# Side-chain swaps in a minibinder against a bacterial cyclase

The target was a bacterial cyclase.

Target sequence: MPRIVITHAVQDVDRWLWGKTERPAGLPGATEVTDLVALDGSRHAAVMFDIDDLEAFKALLSSVPPEMAAQAESHGVIMPMTVYVEA

Starting minibinder: SKLDFKVLILLLEFYGKKNPEARRLARKARRVLRGGMDEEEVREVFREAKRLFADNPSVMERLREWYPQ

Modelled complex:
Amino acid sequence: MPRIVITHAVQDVDRWLWGKTERPAGLPGATEVTDLVALDGSRHAAVMFDIDDLEAFKALLSSVPPEMAAQAESHGVIMPMTVYVEA
Amino acid sequence: SKLDFKVLILLLEFYGKKNPEARRLARKARRVLRGGMDEEEVREVFREAKRLFADNPSVMERLREWYPQ
């Protein structure tokens, strides 16, 4: 089960953290969802999780429905996102 | 395809957080996947999804691409 890290800027760190309880719902197929904030206190954040079906997740990401994008925006996510997969 | 069906399951699980019909269909679709994706059962899931999302143009566009019939 590969681990994924997604990094991005945020409008506000508190707004990002307020999204903690909702965020797993916007990541179908993900487990062990962990929120990260920049150690230096800057407006950058990350989410880390395990995914059981990497190919299906990648395909979903290539054409994200507007409602999924809206959830990310509601948490203050500023595009672009950078996605890392465990090597 | 199998990949398209798996993506549909993820989509249904996303909407199923707030839509009980989507949640029920997601569980049905996972049973179909575990059971070997019988063609009639797969067709039924796509038809149910099209009915469920008839008023959602972005989801319907995707469903028509995945299952034109």

All structures and binding outcomes described here were computed predictions, and none came from an experiment.

## Mutant 1: L52I and A54P

L52I in the binder's third helix, together with A54P in the following loop, was predicted to be helpful. Neither position held a steady contact with the target before or after. Binder S58 shifted from target P66 to P65, while hydrogen bonds from N56 to target E67 and from R62 to the target's S63 backbone disappeared. These contacts did not explain the gain, though proline may have stiffened the loop. This mutant became the parent sequence.

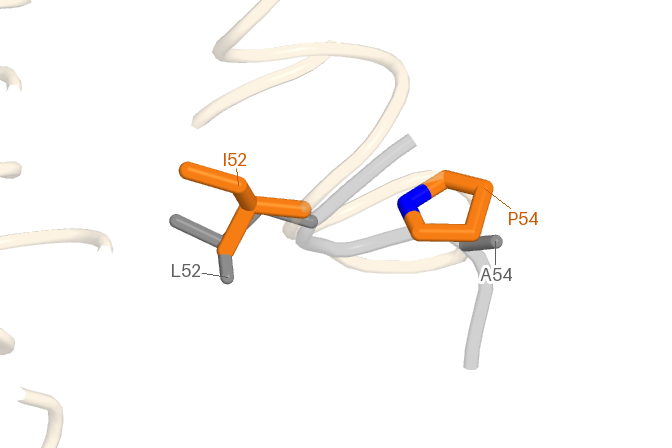
Binder swaps L52I and A54P, with old side chains gray and new ones orange; target residues, blue in the close-ups, were too distant to draw here. Dashes in these pictures mark polar contacts in a single prediction; some don't hold up in repeat predictions, and the text doesn't count them.

## Mutant 2: N56Y and S58L

With N56Y in the loop and S58L in helix 4, the design was predicted to bind worse. Tyrosine rested against target E67, which asparagine had only grazed, and leucine lay on target P66 instead of P65. Binder R62 even regained its bond to the target's S63 backbone, so the contacts offered no clear cause. Neither swap was kept.

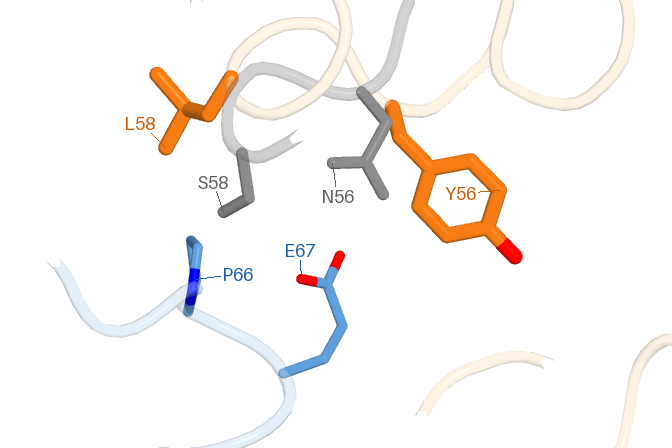
S58L and N56Y beside target P66 and E67, with the old binder laid onto the new pose.

## Mutant 3: L10V and N56R

Pairing L10V in helix 1 with N56R in the loop was predicted to be very harmful, and the binder could not be placed reliably. In the parent sequence, L10 nestled against target P28, A56 and L60. Valine is shorter and less suited to a helix, so it may have underfilled that hydrophobic patch, although N56R could also have contributed.

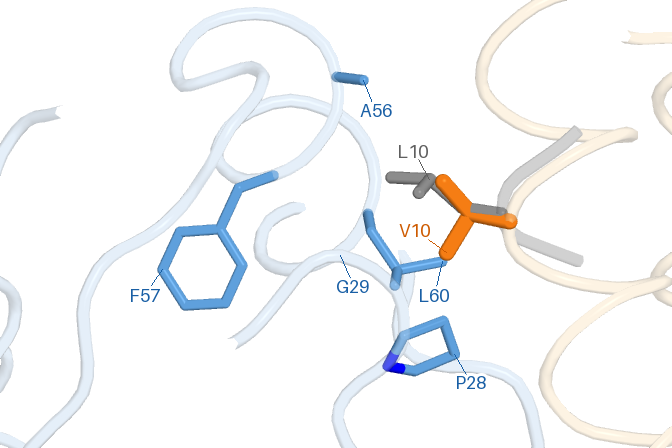
L10V with target P28, G29, A56, F57 and L60.

## Mutant 4: S58Y and V59M

The mutant carrying S58Y and V59M, neighbours in helix 4, was predicted to bind better. Where serine had touched only target P65, tyrosine stretched along target S63, V64, P65 and P66 and hydrogen-bonded to the S63 backbone. Binder F14 and Y15 also settled against target P65, and F14 reached target P28.

Aromatic rings sit well against prolines, which made Y58 the likelier contributor. M59 made no lasting target contact, but an effect within the binder could not be excluded. Both swaps entered the parent sequence.

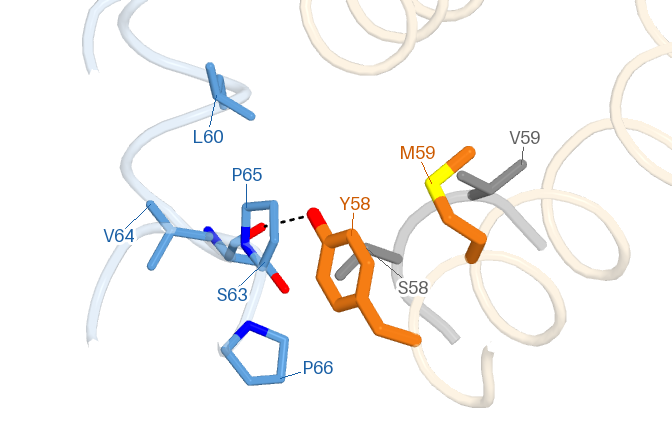
S58Y and V59M with target L60, S63, V64, P65 and P66.

## Mutant 5: K2R and K17A

The helix 1 swaps K2R and K17A were predicted to be harmless, leaving binding about the same. Position 2 did not engage the target with either side chain. K17 had leaned on target A25, which alanine scarcely reached, suggesting that this contact was worth little. The parent sequence stayed as it was.

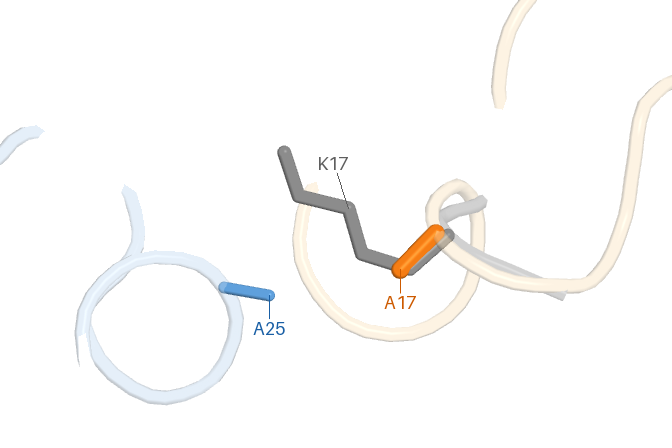
K17A next to target A25.

## Mutant 6: L10P, L11P, Y15W and Y58R

Combining L10P, L11P, Y15W and Y58R gave a design predicted to bind far worse, with no dependable model of the complex. The binder's two leucines had both covered target L60, and its two tyrosines had both met target P65. Consecutive prolines probably broke helix 1, since proline lacks the backbone NH that a helix needs, but the four effects could not be separated.

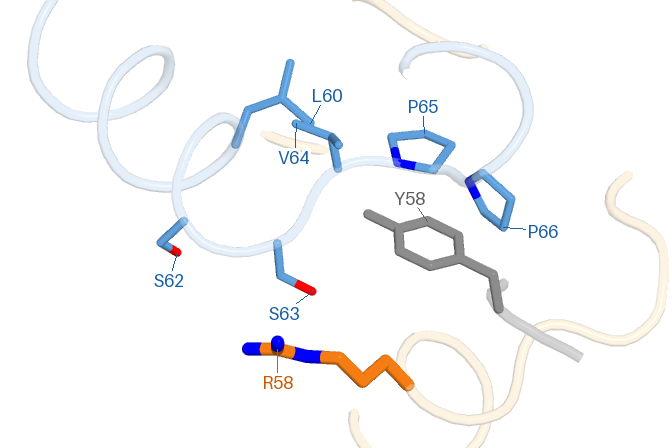
Y58R with target L60, S62, S63, V64, P65 and P66, the mutant laid onto the earlier design's pose.

## Mutant 7: F14Y, K17E, Y58R and R62Q

F14Y and K17E in helix 1, with Y58R and R62Q in helix 4, were predicted to be strongly harmful. Y14 gained hydrogen bonds to the backbone of target E67 and M68 but left P28 and P65, while E17 stayed on target A25. R58 bonded to target S63 and touched P66, yet gave up V64 and P65. Q62 lost arginine's bond to the target's S63 backbone, and binder Y15 came off target P65. The added hydrogen bonds apparently could not make up for the lost ring packing.

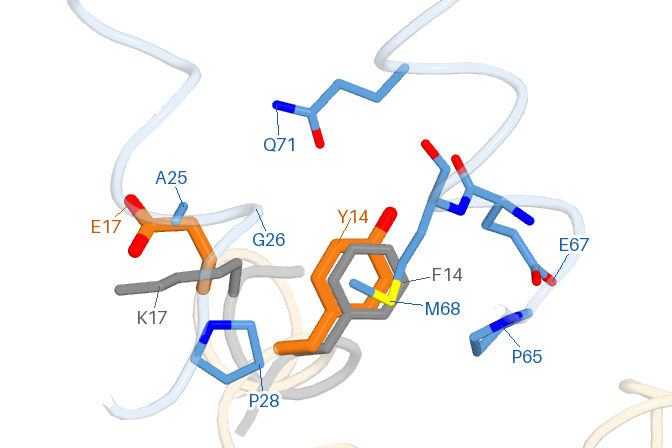
F14Y and K17E with target A25, G26, P28, P65, E67, M68 and Q71.

## Mutant 8: K6E, E13D, K17G and R62P

After K6E, E13D, K17G and R62P, the design was predicted to bind much worse, and its position on the target was uncertain. K6 had formed a salt bridge with target D53, which glutamate would be expected to repel. E13 had only brushed target P28 and G29. Glycine and proline may also have weakened helices 1 and 4, so the charge reversal was just one candidate cause.

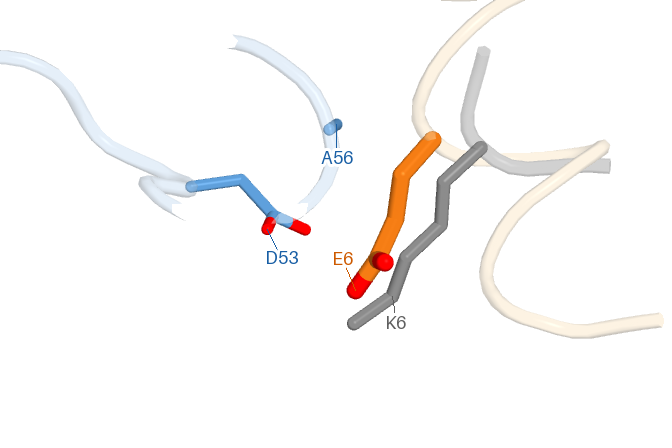
K6E with target D53 and A56.

## Mutant 9: L10A, F14L, K17Q and R62Y

The set L10A, F14L, K17Q and R62Y was predicted to be very harmful. Alanine kept target P28 but fell short of A56 and L60, L14 lost target E67, and Y62 had no steady partner. Binder L3 and Y15 also slipped off target A59 and P65, respectively. A new hydrogen bond from Q17 to the target's A25 backbone and a salt bridge from binder R30 to target D52 seemed poor compensation for the thinner hydrophobic contact.

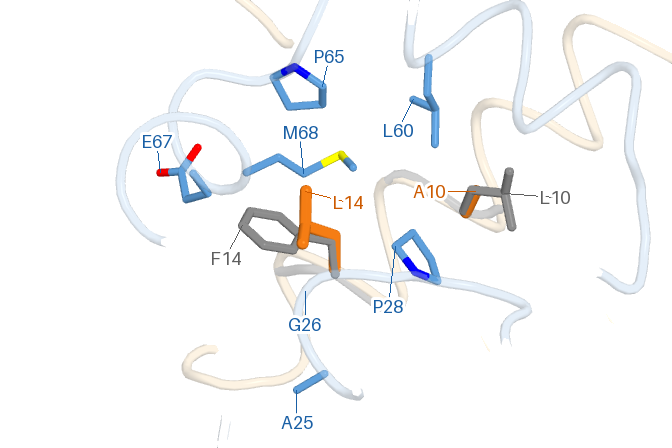
F14L and L10A with target A25, G26, P28, L60, P65, E67 and M68.

## Mutant 10: L3I, E13R, F14G and Y15L

With L3I, E13R, F14G and Y15L, all in helix 1, the mutant was predicted to bind far worse. F14 had spanned two target segments, touching G26 and P28 in one and P65, E67 and M68 in the other, and glycine retained almost none of this. L15 lost tyrosine's hold on target P65 and E67, and I3 lost target A59. Removing both rings probably outweighed the new salt bridge from R13 to target D52.

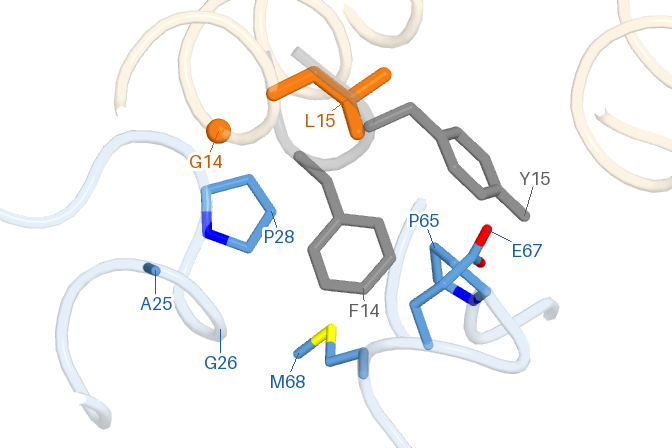
F14G and Y15L with target A25, G26, P28, P65, E67 and M68.

## Mutant 11: Y15F and R62W

Together, Y15F and R62W were predicted to be harmful. Phenylalanine still lay against target P65 and E67 but had no hydroxyl to bond to the glutamate. Tryptophan gave up arginine's bond to the target's S63 backbone and found nothing in its place. Binder N56 picked up a hydrogen bond to target E67, while F14 lost target P28. Either missing hydrogen bond could have accounted for the decline.

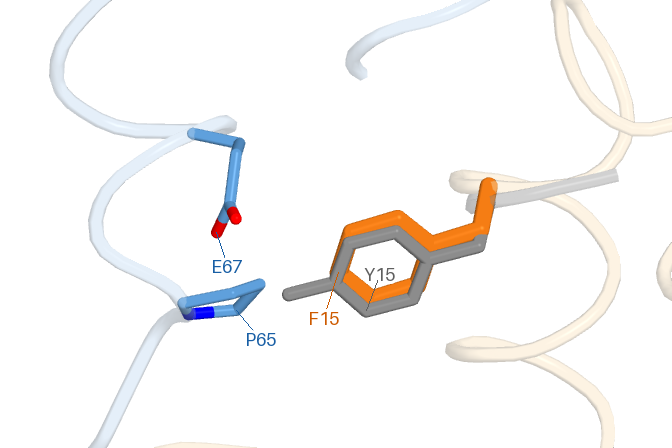
Y15F beside target P65 and E67.

## Mutant 12: L10E and Y58P

A design bearing L10E and Y58P was predicted to bind much worse, and no trustworthy pose emerged. Glutamate would have brought a charge to the hydrophobic patch of target P28, A56 and L60. Proline removed the ring that had covered target S63 through P66. Either swap was a plausible cause.

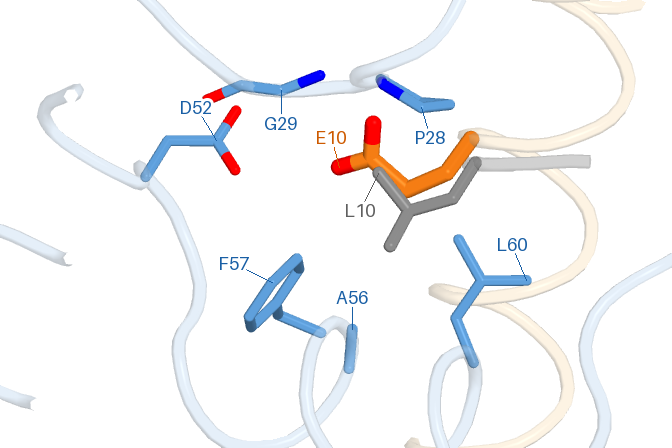
L10E with target P28, G29, D52, A56, F57 and L60.

## Mutant 13: L3M, E13R, F14L and R62P

L3M, E13R, F14L and R62P were jointly predicted to be severely harmful. The complex was too uncertain for new contacts to be read. In the parent sequence, L3 had lain along target E55, A56 and A59, F14 had bridged two target segments, and R62 had bonded to target S63. Losing the ring and putting proline into helix 4 were reasonable suspects, though neither was tested alone.

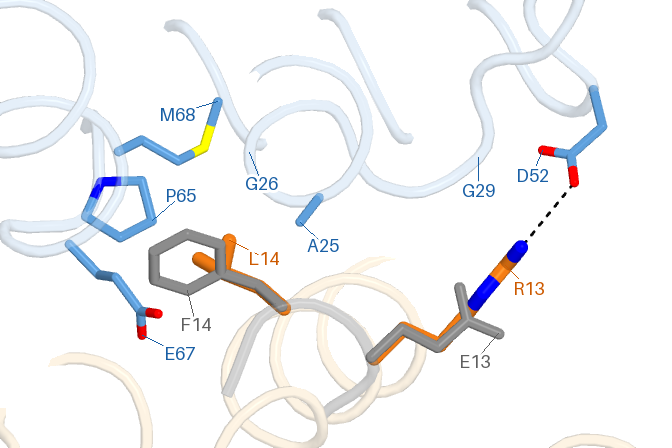
F14L and E13R with target A25, G26, G29, D52, P65, E67 and M68.

## Mutant 14: Y15H and K17F

With Y15H and K17F in helix 1, the design was predicted to bind worse. The shorter histidine still touched target E67, but without the hydrogen bond or the contact with P65. Binder F14 left target P65 too, while N56 gained a bond to target E67. F17 simply took lysine's place on target A25, which pointed to position 15 as the likelier source of the loss.

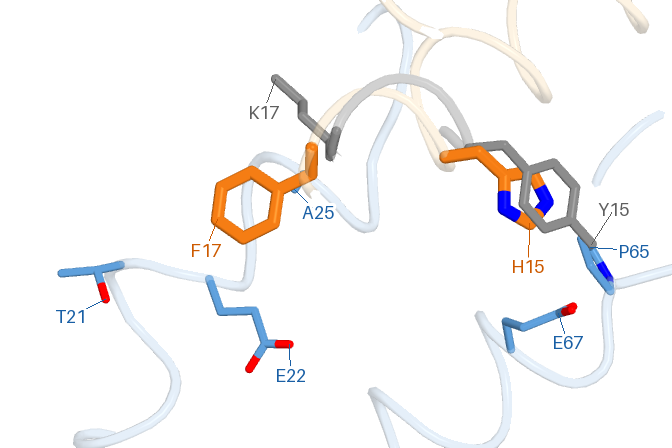
Y15H and K17F with target T21, E22, A25, P65 and E67.

## Mutant 15: K2R, D4P, K50Y and E61R

K2R and D4P in helix 1, K50Y in helix 3 and E61R in helix 4 were together predicted to be helpful. None of the old side chains had steadily touched the target, and of the new ones only R61 grazed it, at S63. The contacts therefore left the gain unexplained, although the binder's own fold or charge may have mattered. All four swaps were carried into the parent sequence.

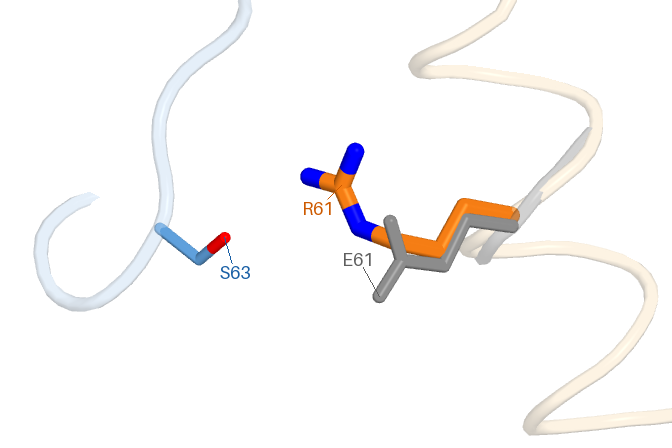
E61R near target S63.

## Mutant 16: N56R and Y58I

The mutant with N56R and Y58I was predicted to bind far worse. R56 formed a salt bridge with target E67, but isoleucine kept only target P66 from the stretch that tyrosine had covered, and the backbone hydrogen bond went too. Binder F14 and Y15 both lost target P65, although R62 engaged target S63 more closely. This undid much of the packing gained in mutant 4, suggesting that Y58 helped seat the other two rings.

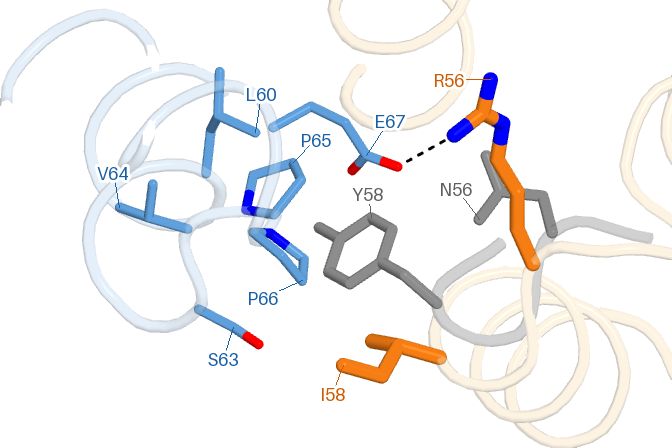
Y58I and N56R with target L60, S63, V64, P65, P66 and E67.

## Mutant 17: L10K and L11Y

The adjacent swaps L10K and L11Y were predicted to be very harmful. Lysine bonded to the target's P28 backbone, paired with D52 and touched F57, but left L60. Y11 kept leucine's contacts with target L60 and P65 and added a bond to the S63 backbone. Binder R30 also paired with target D52, whereas L3 and V7 lost target A59 and L60, respectively. The cost of partly burying polar groups, along with looser hydrophobic packing, probably exceeded what the new bonds returned.

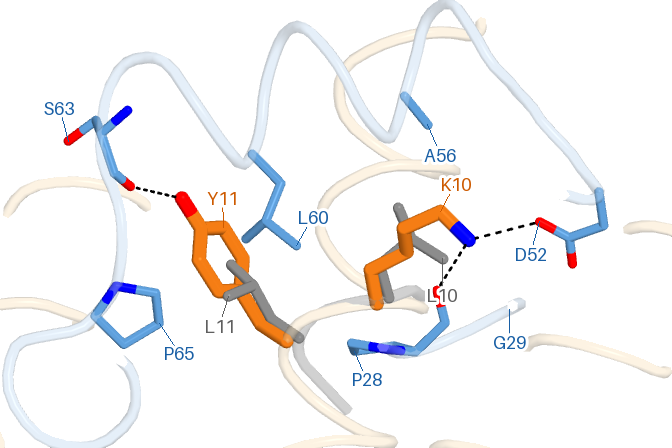
L10K and L11Y with target P28, G29, D52, A56, L60, S63 and P65.

## Mutant 18: L3H and Y15I

L3H and Y15I, near opposite ends of helix 1, gave a design predicted to bind much worse. Neither new side chain held on to the target. The more polar histidine abandoned target E55, A56 and A59, while isoleucine, lacking a ring and a hydroxyl, lost target P65 and E67. The helix seemed to have lost an anchor at each end.

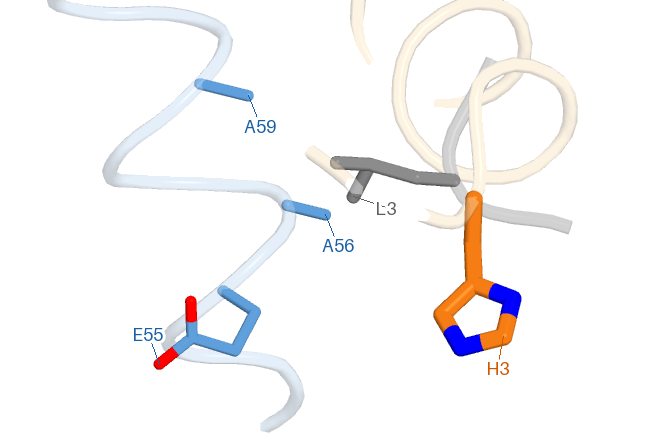
L3H with target E55, A56 and A59.

## Mutant 19: L10G and Y58V

L10G with Y58V was predicted to be highly harmful, and the binder found no convincing placement. Glycine offered no side chain to target P28, A56 and L60, and valine was presumably too short to cover target S63 through P66 as tyrosine had. The parent sequence was retained.

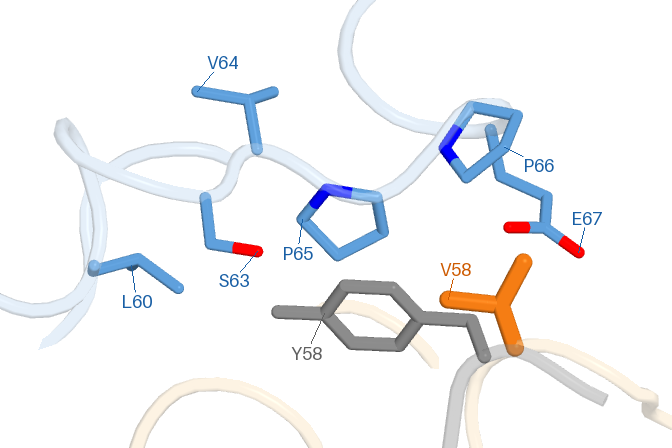
Y58V with target L60, S63, V64, P65, P66 and E67.

## The resulting design

The best design was mutant 15, which was predicted to bind far better than the start and had a confidently modelled interface. It carried K2R, D4P, K50Y, L52I, A54P, S58Y, V59M and E61R.

Final sequence: SRLPFKVLILLLEFYGKKNPEARRLARKARRVLRGGMDEEEVREVFREAYRIFPDNPYMMRRLREWYPQ

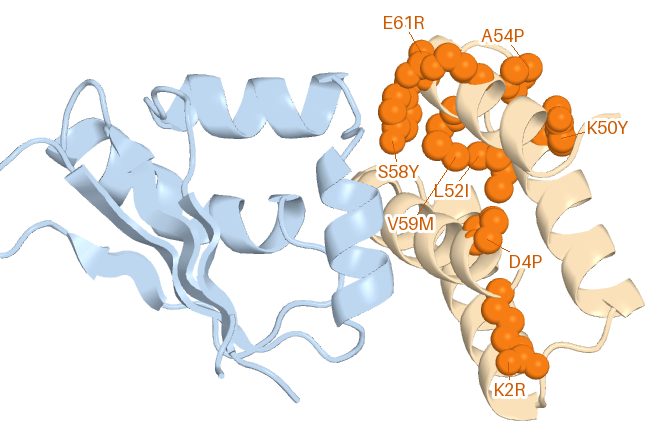
The whole final complex, with the target pale blue, the binder pale orange and the side chains that differ from the start as orange spheres.

## What this target wants from a binder

The predictions favored an aliphatic face on helix 1, with binder L3, V7, L10 and L11 covering the target around P28, A56, A59 and L60. Every mutant that replaced L10 was predicted to bind far worse, although each carried other swaps too. Beside this face, binder K6 supplied a positive charge for target D53.

They also favored three aromatic binder residues around target P65: phenylalanine at 14 to bridge two target segments, tyrosine at 15 to bond to target E67, and tyrosine at 58 to lie along target S63 through P66. Binder R62 added a hydrogen bond to the target's S63 backbone, whereas K17 appeared dispensable. Two sets of swaps with almost no target contact also improved predicted binding, for reasons that remained unclear.

The predictions disfavored combinations that shrank or charged the hydrophobic face, removed those rings, or put proline or glycine at contacting helix positions. Extra salt bridges and hydrogen bonds did not rescue mutants that had lost this packing.